The target was the DUF2188 family protein from Haloactinopolyspora alba.

Target sequence: MGWRWQFVAADGGPVQGVDDGAGRPEAGFPTQSDAESWLGEHWRELAEAGVDAVILRQDDREVYGPMSLNPPE

Starting nanobody, numbered sequentially: QVQLQESGGGLVQPGGSLRLSCTASESISDIEIVGWYRQISGKERELVARIFIRFGFTDYSDSVKGRFTITRDNTKNTVYLQMNSLKRGDTAVYYCNAEWGEGGELKNIWGQGTQVTVSS

Modelled complex:
Amino acid sequence: MGWRWQFVAADGGPVQGVDDGAGRPEAGFPTQSDAESWLGEHWRELAEAGVDAVILRQDDREVYGPMSLNPPE
Amino acid sequence: QVQLQESGGGLVQPGGSLRLSCTASESISDIEIVGWYRQISGKERELVARIFIRFGFTDYSDSVKGRFTITRDNTKNTVYLQMNSLKRGDTAVYYCNAEWGEGGELKNIWGQGTQVTVSS
């Protein structure tokens, strides 16, 4: 399996209607670097769409995170 | 245990420049985000600039875009805020904040702050 972002809303739940860039249905990014480059291009759009934090996953393994996209209060 | 120390504040005339430093007591590679915030007297603390350490992404408030630049020096565990074209409205206490994730939770710490005063 590939590398995928898990998106977390401010209430801790999932974020609806947001494309994670990983293709369909179970493609994932082929490398960690690809996933990270995609985030670099899209993180502002994700924040505007309601993504509060991201977690990098490889299959079921949490690689790192949460990493907030919004400033702390 | 990470601790943050700000420095570089002071008194400056309008149009002048200052460079703030935020030095972490340990390597900043464990920290995900470093940000500069300011508290103008009588107001709530607000974001000025932040940098995502792992990625190098930066984010600026509209009021400082084009005038302030946030940078990092991993060899010194230090993040800088270069402040150019300072205005009286920039007078505030400036705070450094560091953020990271641990055990599924978001964590952060604040420095003690450094005063910047822009006065004619």

All structures and binding outcomes described here were computed rather than measured.

## Step 1: E32Q

E32Q greatly strengthened predicted binding. In CDR1, both side chains lay against target M67, but glutamine added a hydrogen bond to the target's P66 backbone, plausibly because its amide can donate one where a carboxylate cannot. Binder R54 also gained a salt bridge with target E36, and binder F55 reached target Y64. This variant became the baseline.

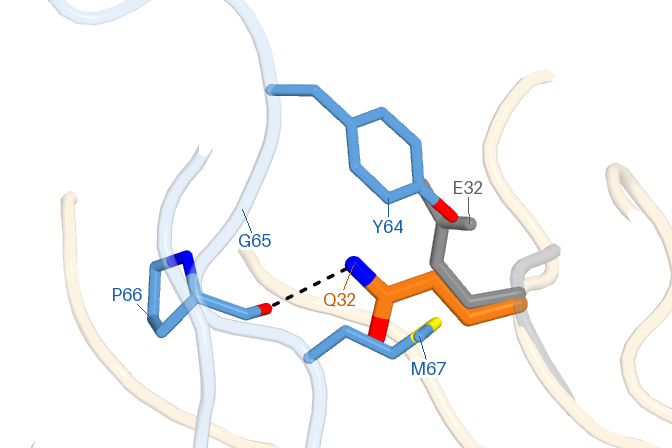
E32Q near target Y64, P66 and M67, with the old side chain in gray, the new one in orange and target residues in blue. In every panel, a dashed line is a polar contact in that particular model; the text goes by what most predictions agree on, which may be fewer bonds.

## Step 2: F57W

With F57W, the modelled interaction was strongly disfavoured. Tryptophan kept this CDR2 position's contacts with target L39, G40 and W43, but binder F55 lost touch with L39. The larger ring may have disturbed the neighbouring packing, and F57 was retained.

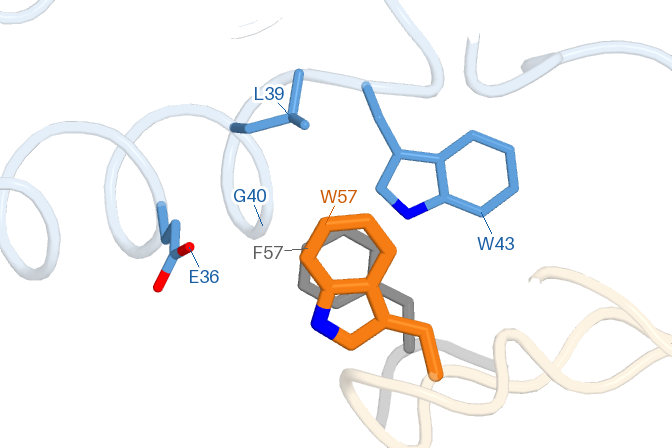
F57W beside target L39, G40 and W43.

## Step 3: R50N

Predicted binding after R50N was far worse than the baseline's. The CDR2 arginine had hydrogen-bonded to the target's L69 backbone and rested against N70 and P71. The variant could not be placed reliably; asparagine was probably too short to reach this loop.

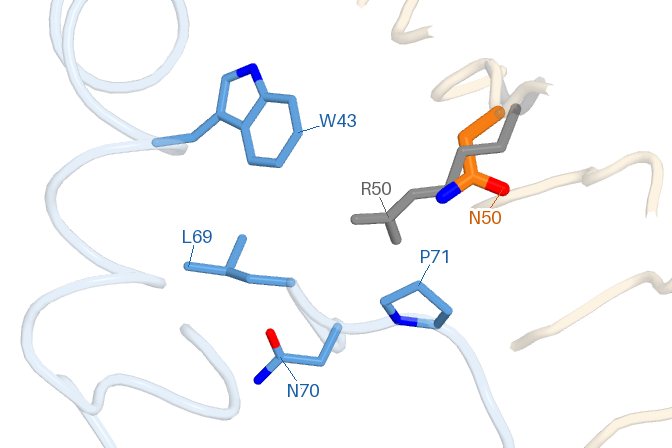
R50N, overlaid on the earlier design's pose, near target L69, N70 and P71.

## Step 4: Q32N

Computed engagement of the target waned sharply with Q32N. Asparagine preserved the bond to target P66 and the contact with M67, and binder E99 gained hydrogen bonds to target S68. However, the R54 salt bridge disappeared, as did binder F55's contact with target Y64 and binder Y37's with target P71. The shorter amide may have held its bond only by shifting the binder.

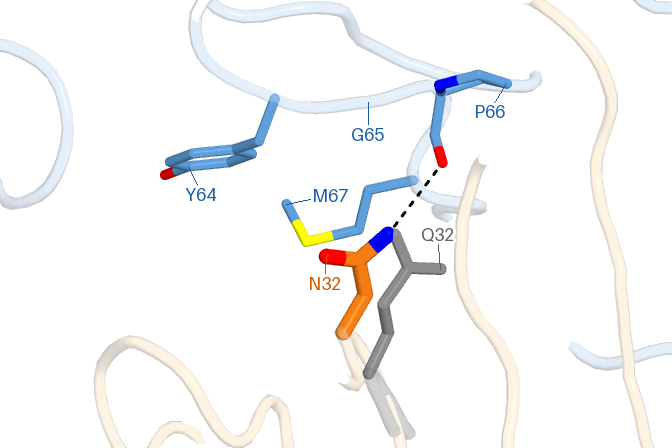
Q32N beside target P66 and M67.

## Step 5: F57Y

F57Y greatly weakened predicted binding. Phenylalanine had fitted against target L39, G40 and W43, whereas tyrosine yielded no dependable model of the complex. This largely nonpolar patch may have offered neither room nor a partner for the hydroxyl.

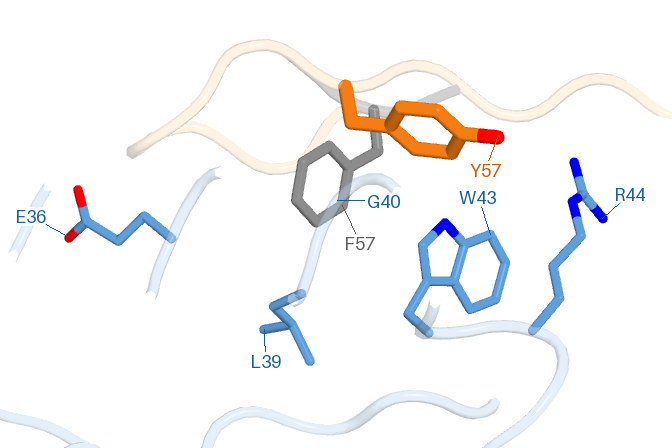
F57Y near target L39, G40, W43 and R44.

## Step 6: F55Y

The F55Y variant was predicted to interact much less favourably. In CDR2, F55 had sat among target E36, L39, Y64 and M67. The variant's placement was uncertain, so the cost of burying a hydroxyl there remained only a possible explanation.

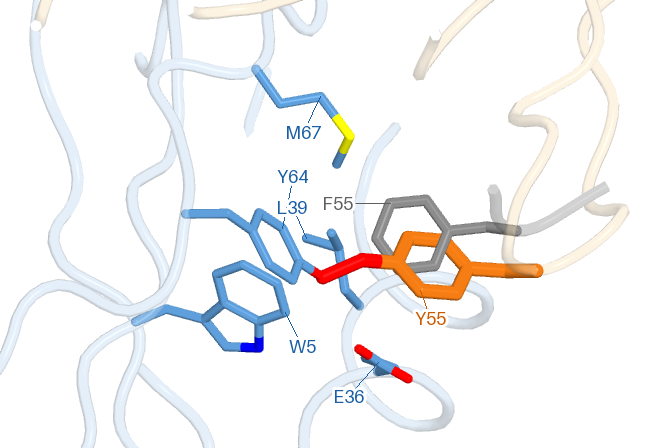
F55Y among target E36, L39, Y64 and M67.

## Step 7: E99Q

Modelled binding after E99Q was better than the baseline's. This CDR3 residue kept its contact with target P72 and gained a hydrogen bond to the N70 backbone, while binder N97 and N108 also met P72. As at position 32, a neutral amide seemed to suit the target's backbone better than an acid. The new baseline carried E32Q and E99Q.

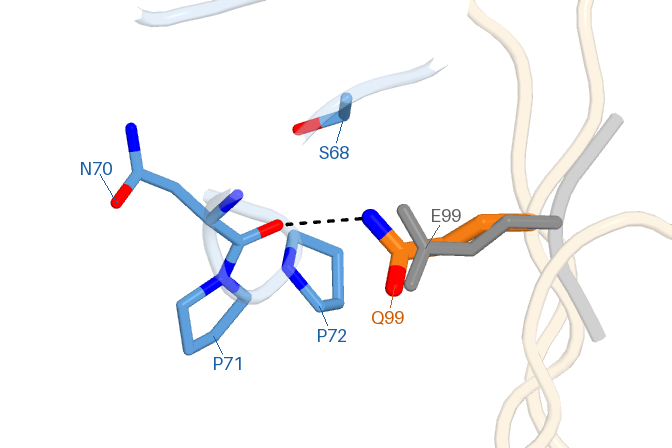
E99Q near target N70, P71 and P72.

## Step 8: F55R

Predicted engagement fell steeply with F55R. In the current baseline, the ring touched target E36, Y64 and M67. Although arginine might in principle pair with E36, no reliable pose emerged. Together with F55Y, this suggested a preference for a wholly nonpolar side chain.

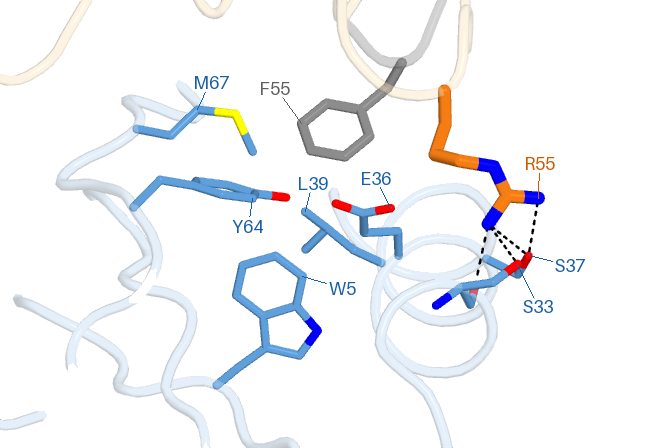
F55R near target E36, Y64 and M67.

## Step 9: D59E

D59E weakened predicted binding. The CDR2 aspartate had touched target W43 and formed a salt bridge with R44; glutamate kept only the W43 contact. The charge was unchanged, so the extra methylene probably misaligned the carboxylate.

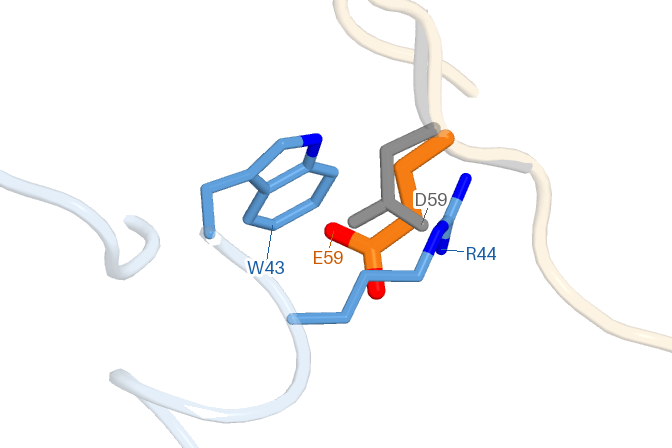
D59E beside target W43 and R44.

## Step 10: Q32F

The computed interaction was heavily disfavoured by Q32F. Phenylalanine spread across target Y64, G65, P66 and M67 but gave up the hydrogen bond to P66. Binder T58 also lost its backbone hydrogen bond to target R44, and binder L106 left target M67. Broader local contact apparently did not offset these losses.

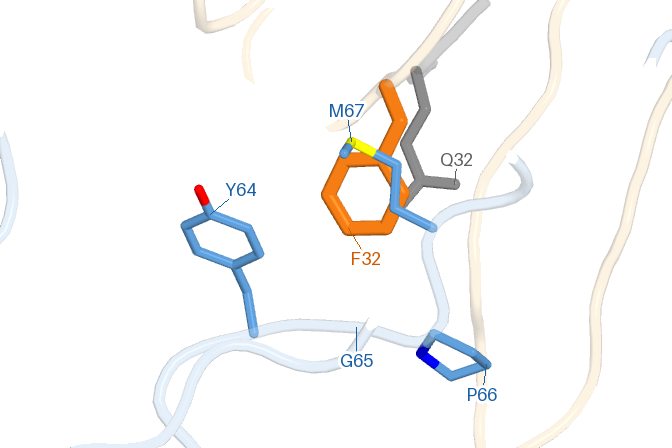
Q32F alongside target Y64, G65, P66 and M67.

## Step 11: G104K

Predicted binding after G104K was on par with the baseline, which was kept. Glycine and lysine alike only grazed target P66, suggesting that this CDR3 position lay at the margin of the interface.

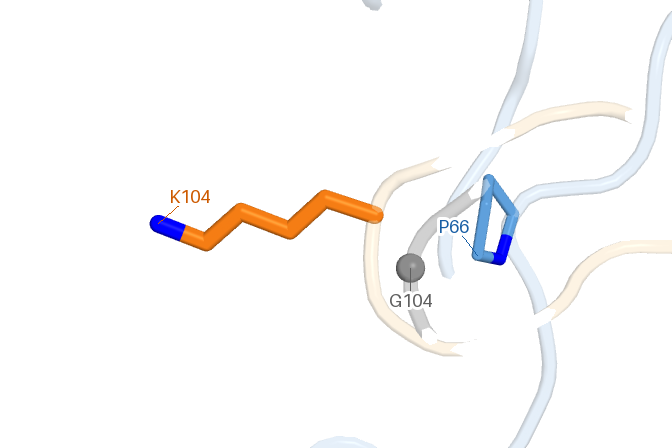
G104K near target P66.

## Step 12: R54T

Modelled engagement dropped markedly with R54T. The CDR2 arginine had paired with target E36 and leaned on Y64, whereas the short, uncharged threonine only brushed E36. Binder F55 lost target Y64, and the bond from binder T58 to target R44 broke, so the arginine may also have steadied its loop.

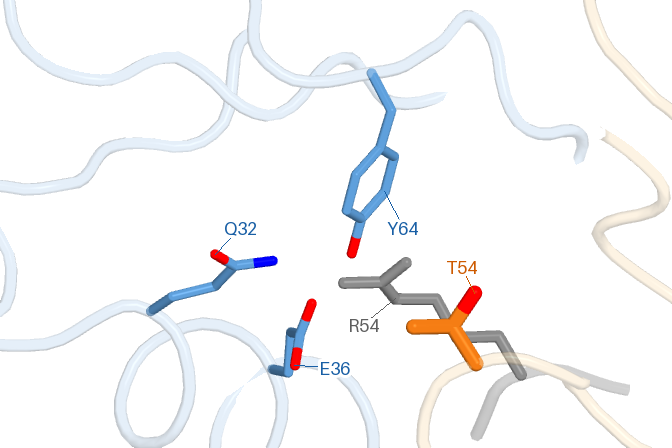
R54T near target Q32, E36 and Y64.

## Step 13: F57V

F57V reduced predicted binding. Valine touched target G40 but no longer reached L39 or W43. Binder F52 also lost target M67, and binder F55 lost target Y64. With smaller, larger and more polar replacements all faring worse, phenylalanine appeared to match this patch closely.

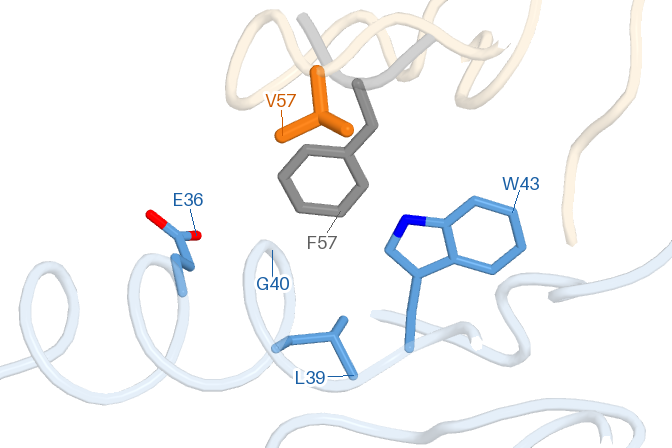
F57V facing target L39, G40 and W43.

## Step 14: N97Y

Under the N97Y variant, interaction was predicted to be disfavoured. Both residues at this CDR3 position touched target P72. Binder N108 lost P72, but in the framework Y37 gained a hydrogen bond to its backbone and L47 reached target P71. These contacts did not readily explain the decline.

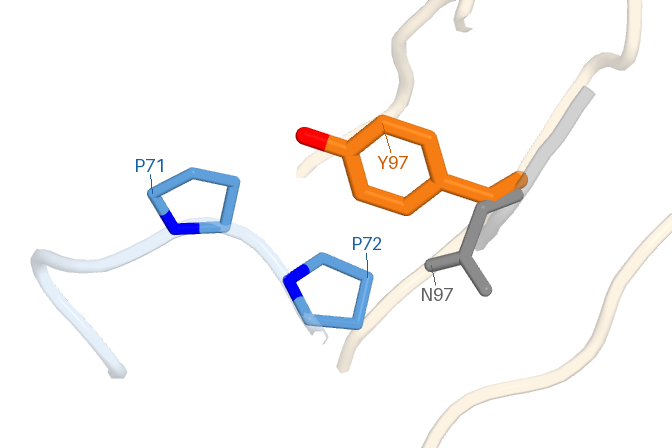
N97Y beside target P71 and P72.

## Step 15: F52M

Computed binding after F52M fell far below the baseline's. The CDR2 phenylalanine had bridged target W43 and M67, and the variant had no well-defined pose. Methionine is also hydrophobic, so the ring's flat, rigid shape probably mattered.

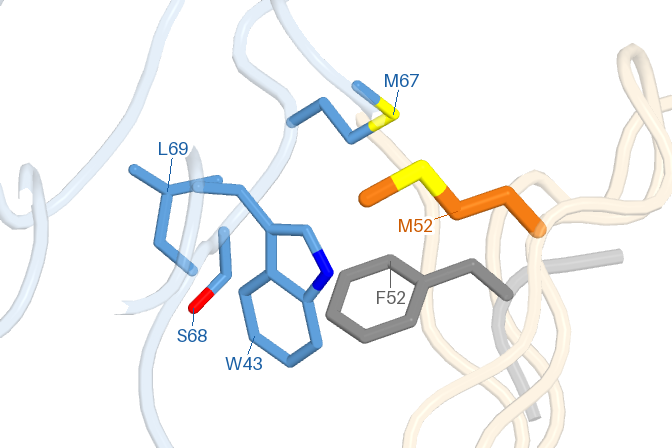
F52M near target W43, M67 and L69.

## Step 16: G101Y

Predicted engagement waned with G101Y. The CDR3 glycine had scarcely met target P66, whereas tyrosine covered P66, M67 and S68. However, binder L106 lost P66 and M67, and binder Q99 lost its packing against target P72. The ring seemed to displace existing contacts, although reduced loop flexibility could also have contributed.

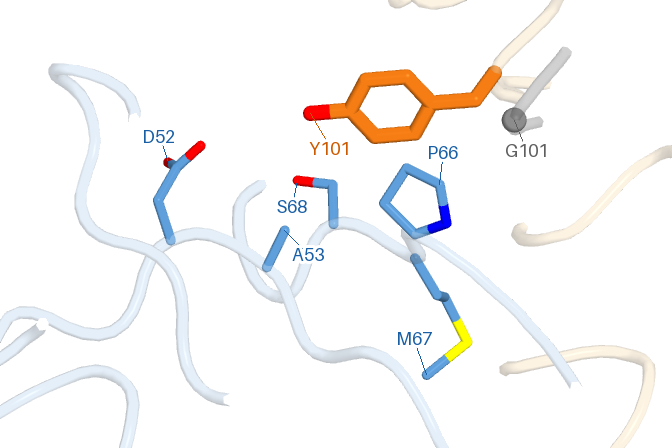
G101Y beside target P66, M67 and S68.

## Final design

The best design carried E32Q and E99Q. Its predicted binding was far better than that of the starting nanobody, and its interface was modelled with confidence.

Final sequence: QVQLQESGGGLVQPGGSLRLSCTASESISDIQIVGWYRQISGKERELVARIFIRFGFTDYSDSVKGRFTITRDNTKNTVYLQMNSLKRGDTAVYYCNAQWGEGGELKNIWGQGTQVTVSS

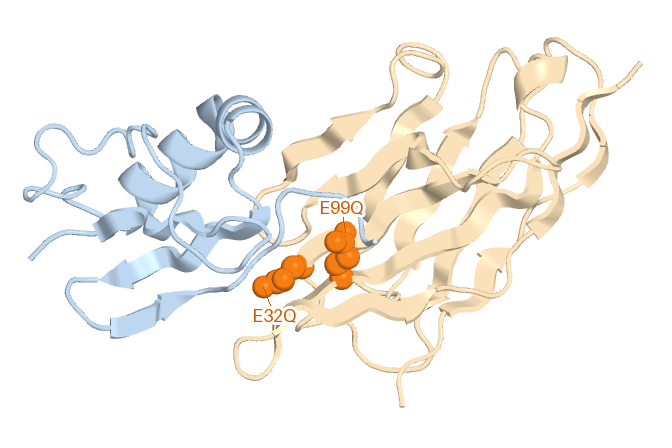
The final complex, with the target in pale blue, the binder in pale orange and the side chains that differ from the start as orange spheres.

## What the predictions favoured

Along the target's C-terminal loop, the predictions favoured long side chains able to donate hydrogen bonds to the backbone: binder Q32 to target P66, R50 to L69 and Q99 to N70. Glutamine outperformed glutamate at positions 32 and 99, and shortening to asparagine was costly at 32 and 50.

On the surface formed by target E36, L39, G40, W43, Y64 and M67, they favoured phenylalanine at binder positions 52, 55 and 57, over even conservative replacements. Two flanking salt bridges called for arginine at binder 54, opposite target E36, and aspartate at binder 59, opposite target R44.

The changes to avoid were added polarity or altered shape in the phenylalanine cluster, altered reach in the salt bridges, and aromatic rings at binder 32, 97 or 101, where predicted binding fell even when new contacts formed. Only the peripheral position 104 accepted a mutation with little predicted effect.